Side-chain replacements in an antibody Fv against a Roseovarius tolerans protein

The surface covered by the binder was a patchwork of helix, strand and loop, where basic side chains lay close to hydrophobic ones. It belonged to a glyoxalase/bleomycin resistance protein/dioxygenase superfamily protein from Roseovarius tolerans. All structures and effects on binding described here were computed from modelled interfaces, and none was measured.

Target sequence: MLTFDPEQFRFHHIGVACRRIECEQRGWAALGYAPEGARFEDPLQGVAGIFMKGSGPRVELLEELPGSETLTPFLEVGTKMYHQAFEVPDLDRGMAHLQHYRAKALSPPKPAVAFGGRRVVFLMLPTRLIAELIEME

Starting Fv: VH: EVKLEESGGGLVQPGRSMKLSCVASGFDVSHNEVNWVRQSPEKGLEWIAQIHNNDESVETYYSDSVKGRFTISRDDSKSSVYLQMKNLRSEDMGIYYCTWLHNDVYNWGQGTSVTVSS VL: DVVMTQTPLSLPVSLGDQASISCRSSQSLLAGFGTTFLHWYLQKPGQSPKLLIHRASNRVSGVPDRFSGSGSGTDFTLKISRVEAEDLGVYFCSQDIDYFLTFGGGTKLELK

A model of the two together, with the target as the first chain:
């Protein structure tokens, strides 16, 4: 069985939990960030989002859709940057690699609107760091 | 078809040693987290020890009640995990289960009984 | 450590009754993404615990739909809509949010 090379984790974005995207965008604009693409809604993930690009890492601003609890624990304690996302060439192998380090999948892989239906999966590492893996196309 | 079998329990005098075994079948055992959990009337279900190996190292963890007296180990070639118990006390009495994480759920064996009596 | 508190300790019922069992955690078990690290087990006499409900509300394959789990955060409930003889035994809640297992004290479901 081929081992997964950790250099295959290709950084994509930092996820940012917010109550309202419009308000959050103003804060990021003060840092020179601008929207990258249009606002999207993803009922399977329970969020609406928009990407922003600037001189630092790409961010994805995320707010809950009505009835969703996807972001609730982060919003309750004020955690803003709650996950880091990576593209991987093989989603199942990337998951298996992180699981060797005691990561637990928070849900099965699901298609994501933000990535044209490519599958994503969120895993929580032992320190409660949340990693998102995005299947490469 | 997942099957876990504990063995090695029985009667032991206080201060003595005992070694428990847990054998898994019906799934790939490599890199899976394994725990020992004991059950007594007084404390119910109590986590005792955990072993997990990643690509770099074998990690072990113990509850404070057994740290320094119990040692968990594994032999993946035999699909087995062991619990070496030294300096046994009456409060160690109970049914010992191995739990094996597979597909994000813990699978349980049938348990092996440990009786500590003078 | 996450402390799990179950009530009641004993729940006498007649067959066909509705039963409700409560579990409370000392810390939130809500991880986000619709995921809560709370599980329910049934232990029948002379047997090991068997998983009934995974992650608060998901019935394991083969578990009858008369079992339902609910709750999030710190307060959780297992309901049995119509108790059958095969449902008798001890129910445990458990958590694994930070990779170390802790368990509720158990609830014995027994005939009046």
């Amino acid at each position: 069985m081929l081992t997964f090379d950790p250099e295959q984790f290709r950084f994509h974005h930092i996820g940012v939990a917010c109550r309202r995207i419009e308000c959050e965008q103003r804060g990021w604009a003060a840092l020179g960030y601008a929207p990258e693409g249009a606002r999207f809604e993803d009922p399977l993930q329970g969020v609406a989002g928009i990407f922003m690009k600037g001189s630092g890492p790409r961010v994805e601003l995320l707010e809950e859709l009505p009835g969703s609890e996807t972001l609730t624990p982060f919003l309750e304690v004020g955690t803003k940057m709650y996950h880091q996302a990576f593209e991987v060439p093989d989603l199942d192998r990337g998951m298996a690699h992180l699981q060797h380090y005691r990561a637990k999948a928070l849900s099965p892989p699901k298609p994501a609107v933000a990535f044209g239906g490519r599958r994503v999966v969120f895993l929580m590492l032992p320190t409660r760091l949340i990693a998102e893996l995005i299947e490469m196309e | 078809e997942v099957k876990l079998e504990e063995s090695g329990g029985g009667l032991v005098q206080p201060g003595r040693s005992m070694k428990l075994s847990c054998v898994a079948s019906g799934f790939d055992v490599s890199h899976n987290e394994v725990n020992w959990v004991r059950q007594s009337p007084e404390k119910g279900l109590e986590w005792i020890a955990q072993i997990h190996n990643n690509d770099e190292s074998v990690e072990t963890y113990y509850s404070d009640s057994v740290k320094g007296r119990f040692t968990i180990s594994r032999d993946d070639s035999k699909s087995s995990v062991y619990l070496q118990m030294k300096n046994l006390r009456s409060e160690d009495m109970g049914i010992y289960y191995c739990t094996w994480l597979h597909n994000d759920v813990y699978n349980w064996g049938q348990g092996t009984s440990v009786t500590v009596s003078s | 450590d996450v402390v799990m508190t179950q009530t009641p300790l004993s729940l006498p019922v007649s067959l066909g009754d509705q039963a409700s069992i409560s579990c409370r955690s000392s810390q939130s078990l809500l991880a986000g993404f619709g995921t809560t690290f709370l599980h329910w087990y049934l232990q029948k006499p002379g047997q090991s615990p068997k998983l009934l409900i995974h992650r608060a509300s998901n019935r394991v394959s083969g578990v009858p739909d008369r079992f339902s789990g609910s709750g999030s955060g710190t307060d959780f409930t297992l309901k049995i809509s119509r108790v059958e003889a095969e449902d008798l035994g001890v129910y445990f809640c458990s958590q694994d949010i930070d990779y170390f297992l802790t368990f509720g004290g158990g609830t014995k479901l027994e005939l009046k």

Numbering ran sequentially along each chain. Binder residues are marked HC (heavy chain) or LC (light chain), and unmarked residues are the target's. At the start, the HC covered His100, Tyr101 and Arg102, while the LC reached from Thr70 across Lys104, Leu106 and Met124 to Pro126. Each mutant was compared with its parent, the best design up to that point.

After replacement of HC histidine 52 to glutamate, binding was predicted to weaken. In CDR-H2, the histidine had hydrogen-bonded to the His100 backbone and rested against Tyr101 and Arg102. Glutamate kept only Arg102, forming a salt bridge while HC Glu59 lost its own. The new charge apparently just displaced an existing partner. The parent was kept.

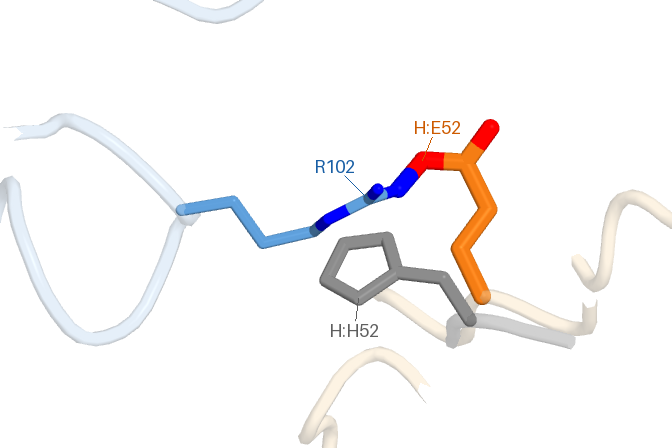
HC histidine 52 to glutamate beside Arg102, with the old binder laid onto the new pose, the old side chain gray, the new one orange and target residues blue. In every panel, a dashed line is a polar contact in that particular model; only those that persist from model to model count as bonds in the text.

The LC phenylalanine 33 to glutamine mutant was computed to be affinity-enhancing. This CDR-L1 ring had touched Thr70, Phe74, Tyr82, Leu106, Phe122 and Ile130. Glutamine preserved the backbone hydrogen bond to Thr70 and still lay against Leu106 and Phe122. The shorter contact list did not explain the gain, though later models showed glutamine hydrogen-bonding to Tyr82, suggesting room for a polar group at this hydrophobic site. The mutant became the parent.

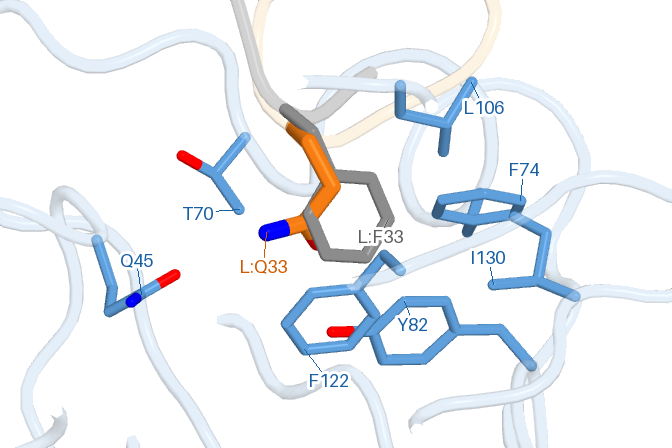
LC phenylalanine 33 to glutamine among Thr70, Tyr82, Leu106 and Phe122.

Modelling suggested that, on changing LC arginine 55 to proline, the binder lost affinity. From CDR-L2, arginine had hydrogen-bonded to the backbone of Ala105 and Leu106. Proline, short and without a donor, made no lasting contact, which probably contributed to the loss. Arginine stayed.

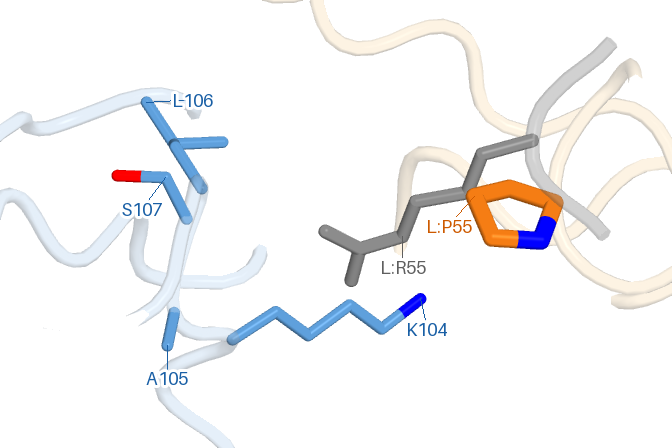
LC arginine 55 to proline near Ala105 and Leu106.

With HC histidine 31 to glycine, HC histidine 52 to phenylalanine and LC threonine 35 to alanine together, predicted binding improved. In CDR-H1, HC Gly31 only grazed His100, where histidine had leaned. HC Phe52 stayed against Arg102, a natural partner for an aromatic face, but gave up the hydrogen bond to the His100 backbone. HC Asn54 now made that bond, and HC Glu56 bonded to Tyr101. LC Ala35 still touched Leu106, without threonine's bond to its backbone. No single replacement could be credited, and all three were carried forward.

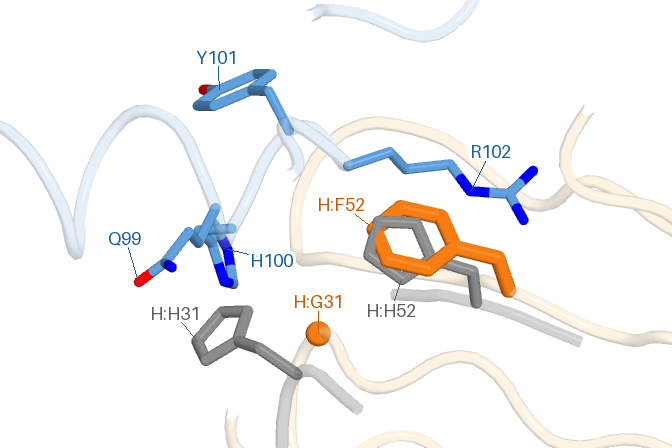
HC histidine 52 to phenylalanine and HC histidine 31 to glycine near His100, Tyr101 and Arg102.

The LC phenylalanine 37 to tryptophan mutant was affinity-reducing in the model. Both rings, in CDR-L1, met Lys104, Leu106 and Met124. With tryptophan, the backbone hydrogen bond from LC Asp96 to Lys104 disappeared, although HC Tyr106 gained a bond to that lysine and LC Asp98 paired with Arg128. The larger ring may have crowded the site, and it was not kept.

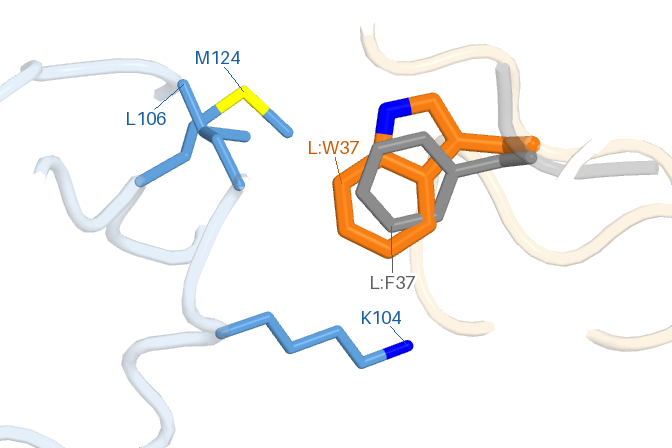
LC phenylalanine 37 to tryptophan against Lys104, Leu106 and Met124.

On changing LC phenylalanine 37 to aspartate, the binder was predicted to lose affinity. Aspartate formed a salt bridge to Lys104, but LC Asp96 lost its own, and the ring's contacts with Leu106 and Met124 were gone. Hydrophobic cover had seemingly been spent on an exchange of charge partners. Phenylalanine stayed.

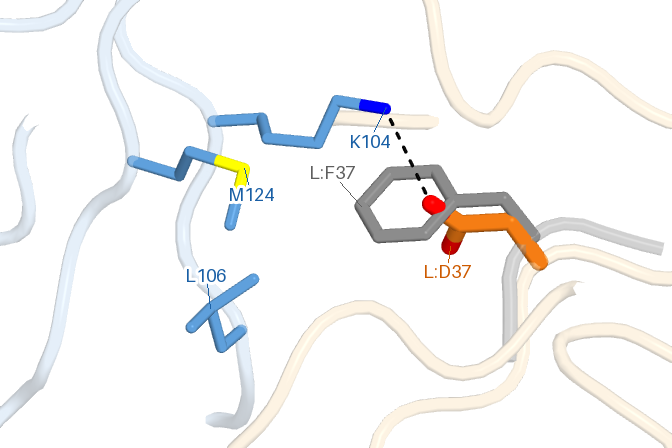
LC phenylalanine 37 to aspartate with Lys104, Leu106 and Met124.

After HC serine 30 to threonine, HC asparagine 54 to tyrosine and LC arginine 55 to methionine, computed binding was about unchanged. HC Thr30 settled against His100 and bonded to it through its backbone, where serine had only brushed it. HC Tyr54 traded asparagine's hold on His100 for contact with Tyr101. LC Met55 lost arginine's hydrogen bonds, and the HC Glu59 salt bridge to Arg102 also broke. Gains and losses may have cancelled, and the parent stood.

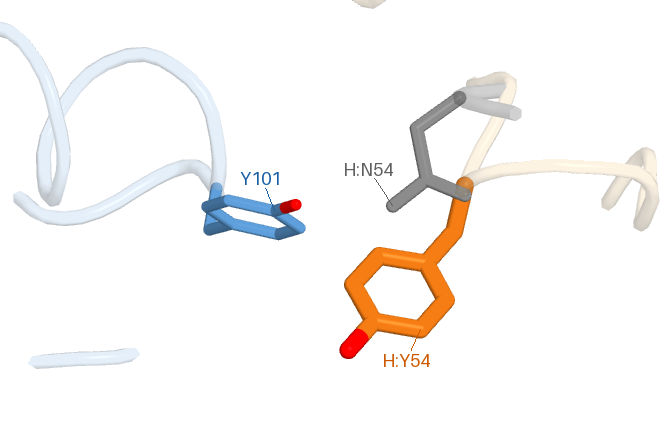
HC asparagine 54 to tyrosine beside Tyr101, with the old binder laid onto the new pose.

The LC alanine 35 to leucine mutant was predicted to be strongly affinity-reducing. Both residues touched Leu106 from CDR-L1, and the only contact lost was the HC Asn54 bond to the His100 backbone. That hardly explained so large a drop, but leucine may have been too bulky for a gap that had accommodated threonine and alanine. Alanine was retained.

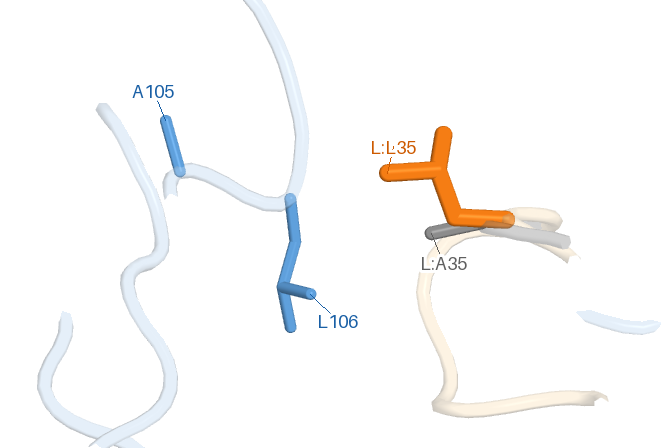
LC alanine 35 to leucine next to Ala105 and Leu106.

Modelling suggested that, with LC tyrosine 99 to valine, the binder roughly retained its affinity. In the parent, this CDR-L3 tyrosine hydrogen-bonded to the backbone of Arg102 and Met124 and lay against Lys104, Leu125 and Pro126. Valine touched only Arg102 and Pro126, which implied that the hydroxyl's bonds were worth little on balance. The parent was kept.

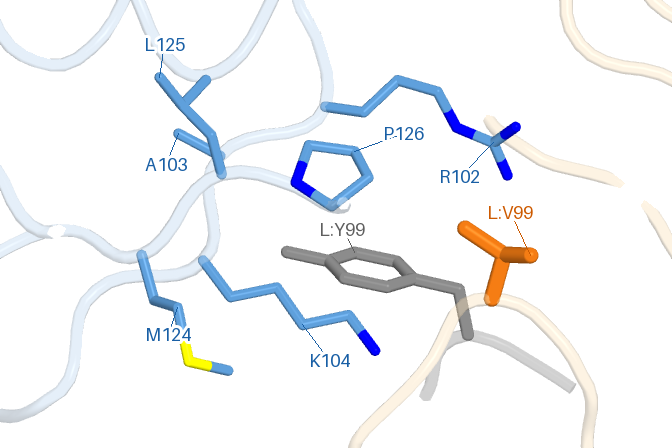
LC tyrosine 99 to valine near Arg102, Met124 and Pro126.

After LC alanine 31 to arginine, predicted binding stayed about the same. Arginine kept this CDR-L1 position's contact with Met124 but brought a like charge near Arg128, which lost its contact with LC Ile97. Its flexibility may have softened the repulsion. It was not adopted.

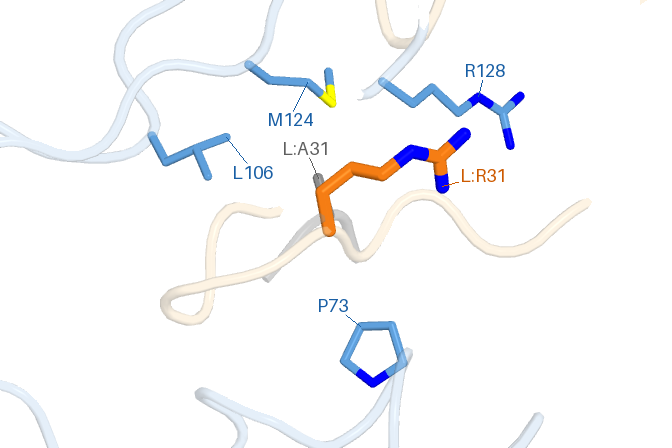
LC alanine 31 to arginine near Met124 and Arg128.

The HC glycine 31 to tyrosine mutant was computed to be affinity-neutral. Glycine had skimmed Gln99 and His100, whereas tyrosine rested on His100 and reached Met1. HC Phe52 also gained contact with His100, while HC Asn54 no longer leaned on it. Added bulk here seemed mostly to redistribute contacts, and glycine stayed.

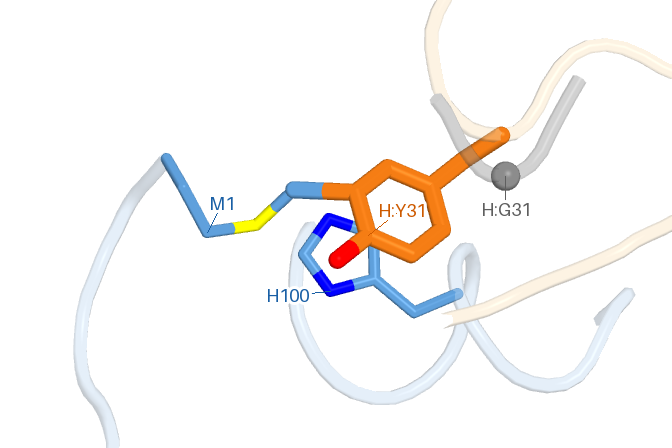
HC glycine 31 to tyrosine beside Met1 and His100.

On changing LC tyrosine 99 to phenylalanine, the modelled binder gained affinity. Removing the hydroxyl ended the bonds to the Arg102 and Met124 backbone, but the ring kept Lys104, Leu125 and Pro126 and now lay against Met124 too. HC Tyr106 gained a hydrogen bond to Lys104. Taken with valine, this suggested that the site rewarded nonpolar filling, and that burying the hydroxyl cost more than its bonds returned. This mutant became the parent.

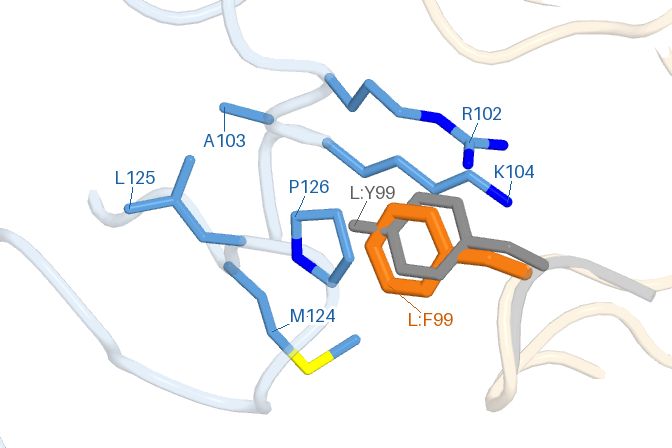
LC tyrosine 99 to phenylalanine among Lys104, Met124, Leu125 and Pro126.

With HC aspartate 104 to proline, LC glutamine 33 to leucine and LC arginine 55 to glycine, predicted binding fell sharply. In CDR-H3, aspartate had touched Lys104 and bonded to the Ala105 backbone, and LC Arg55 had held the same loop. Neither proline nor glycine kept a stable contact. LC Leu33 added nonpolar contacts, including Ile130, but lost the hydrogen bond to Tyr82. Releasing the loop from both chains was a plausible cause, though not an isolated one. The parent stood.

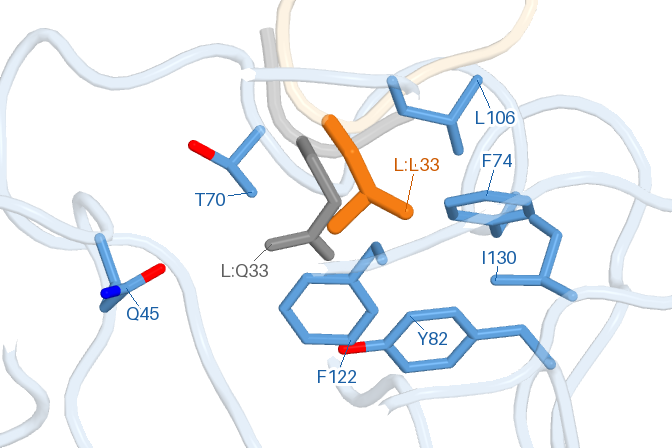
LC glutamine 33 to leucine among Thr70, Tyr82, Leu106, Phe122 and Ile130.

The mutant combining HC phenylalanine 52 to isoleucine, LC arginine 55 to tyrosine and LC phenylalanine 99 to glutamate was strongly affinity-reducing in the model. HC Ile52 touched His100 as well as Arg102, but HC Glu33 lost its salt bridge to Arg102. LC Tyr55 scarcely reached Ala105. LC Glu99 bonded to Arg102 through its backbone and kept Pro126, yet left Lys104, Met124 and Leu125. A carboxylate probably suited that nonpolar site poorly, though the effects could not be separated. None was kept.

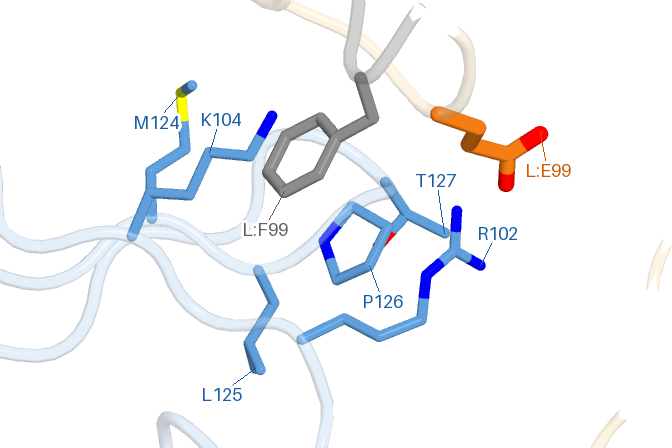
LC phenylalanine 99 to glutamate near Arg102, Met124, Leu125 and Pro126.

Modelling suggested that, with HC phenylalanine 52 to tyrosine, HC glutamate 59 to phenylalanine and LC leucine 30 to proline, the binder lost much affinity. HC Tyr52 stayed on Arg102 and bonded to the His100 backbone, while HC Asn54 lost that bond. HC Phe59 gave up glutamate's salt bridge to Arg102 and found no other partner. In CDR-L1, leucine had covered Glu69, Thr72 and Pro73, but proline only grazed Pro73. Any of these changes could have contributed, and the parent remained.

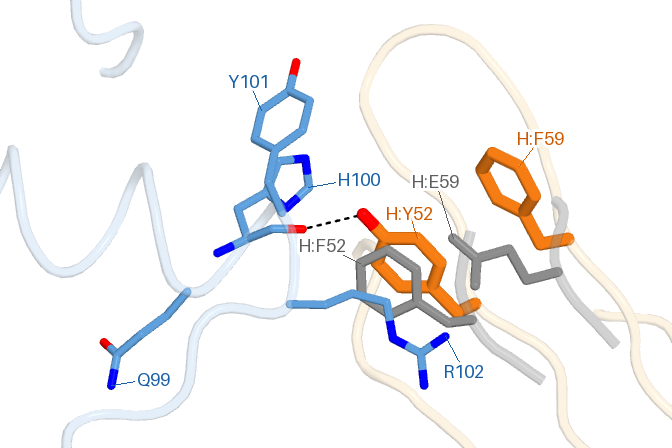
HC phenylalanine 52 to tyrosine and HC glutamate 59 to phenylalanine near His100 and Arg102.

After LC phenylalanine 37 to tryptophan, now in the parent carrying LC Phe99, computed binding was greatly reduced. Tryptophan again met Lys104, Leu106 and Met124, and LC Asp96 again lost its backbone bond to Lys104. The repetition supported crowding, although the contacts did not show why the penalty was larger. Phenylalanine stayed.

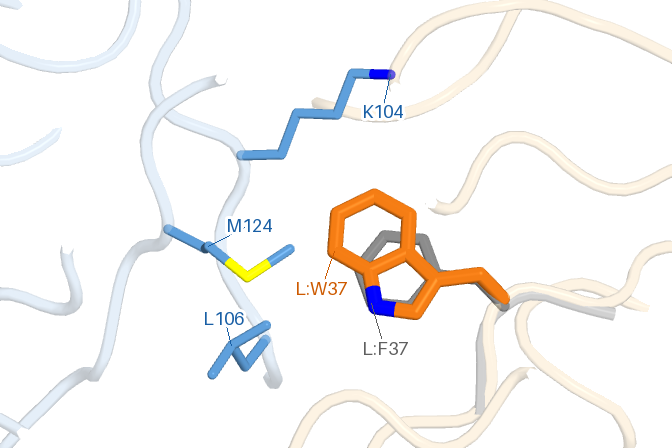
LC phenylalanine 37 to tryptophan beside Lys104, Leu106 and Met124.

The HC aspartate 104 to glutamate mutant was predicted to be affinity-neutral. Glutamate preserved the contacts with Lys104 and Ala105, including the backbone bond, and its extra length added a hydrogen bond to Gln99. Either acid seemed to serve, and the parent was kept.

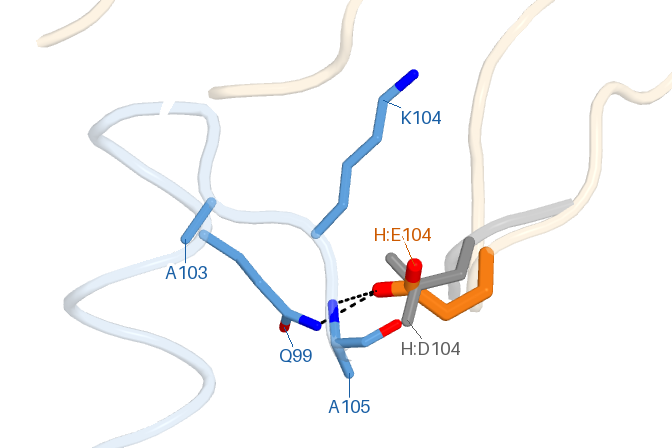
HC aspartate 104 to glutamate near Gln99, Lys104 and Ala105.

The best design overall carried HC Gly31, HC Phe52, LC Gln33, LC Ala35 and LC Phe99. It was predicted to bind far better than the starting Fv, and its interface was modelled with confidence.

Final Fv: VH: EVKLEESGGGLVQPGRSMKLSCVASGFDVSGNEVNWVRQSPEKGLEWIAQIFNNDESVETYYSDSVKGRFTISRDDSKSSVYLQMKNLRSEDMGIYYCTWLHNDVYNWGQGTSVTVSS VL: DVVMTQTPLSLPVSLGDQASISCRSSQSLLAGQGATFLHWYLQKPGQSPKLLIHRASNRVSGVPDRFSGSGSGTDFTLKISRVEAEDLGVYFCSQDIDFFLTFGGGTKLELK

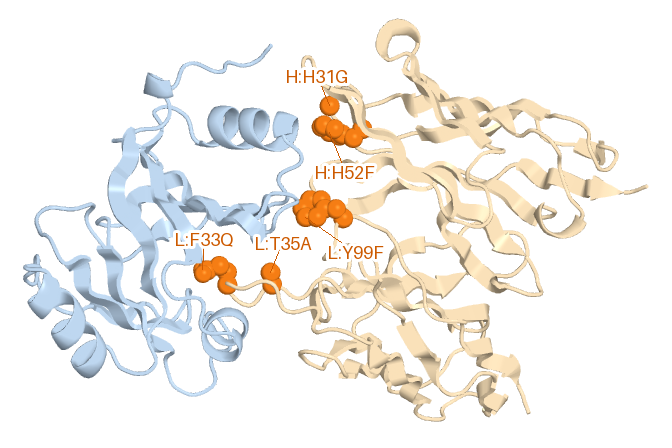
The final complex, with the target pale blue, the binder pale orange and side chains that differ from the start as orange spheres.

The predictions favored well-fitted nonpolar side chains over the target's hydrophobic patch: phenylalanine at LC 37 against Leu106 and Met124, phenylalanine at LC 99 beside Leu125 and Pro126, and a small residue at LC 35. At LC 33, near Tyr82, they preferred glutamine to phenylalanine. In the best design, Arg102 was held by HC Glu33, HC Gln50, HC Glu59 and the ring of HC Phe52, and Lys104 by LC Asp96 and HC Tyr106. The backbone from His100 to Leu106 was met by hydrogen-bonding side chains: HC Asn54, an acid at HC 104, and LC Arg55. Position 31 of each chain tolerated a larger residue without benefit. The predictions argued against extra bulk at LC 35 or LC 37, proline at LC 55, and acids at HC 52 or LC 37 that only took over existing salt bridges.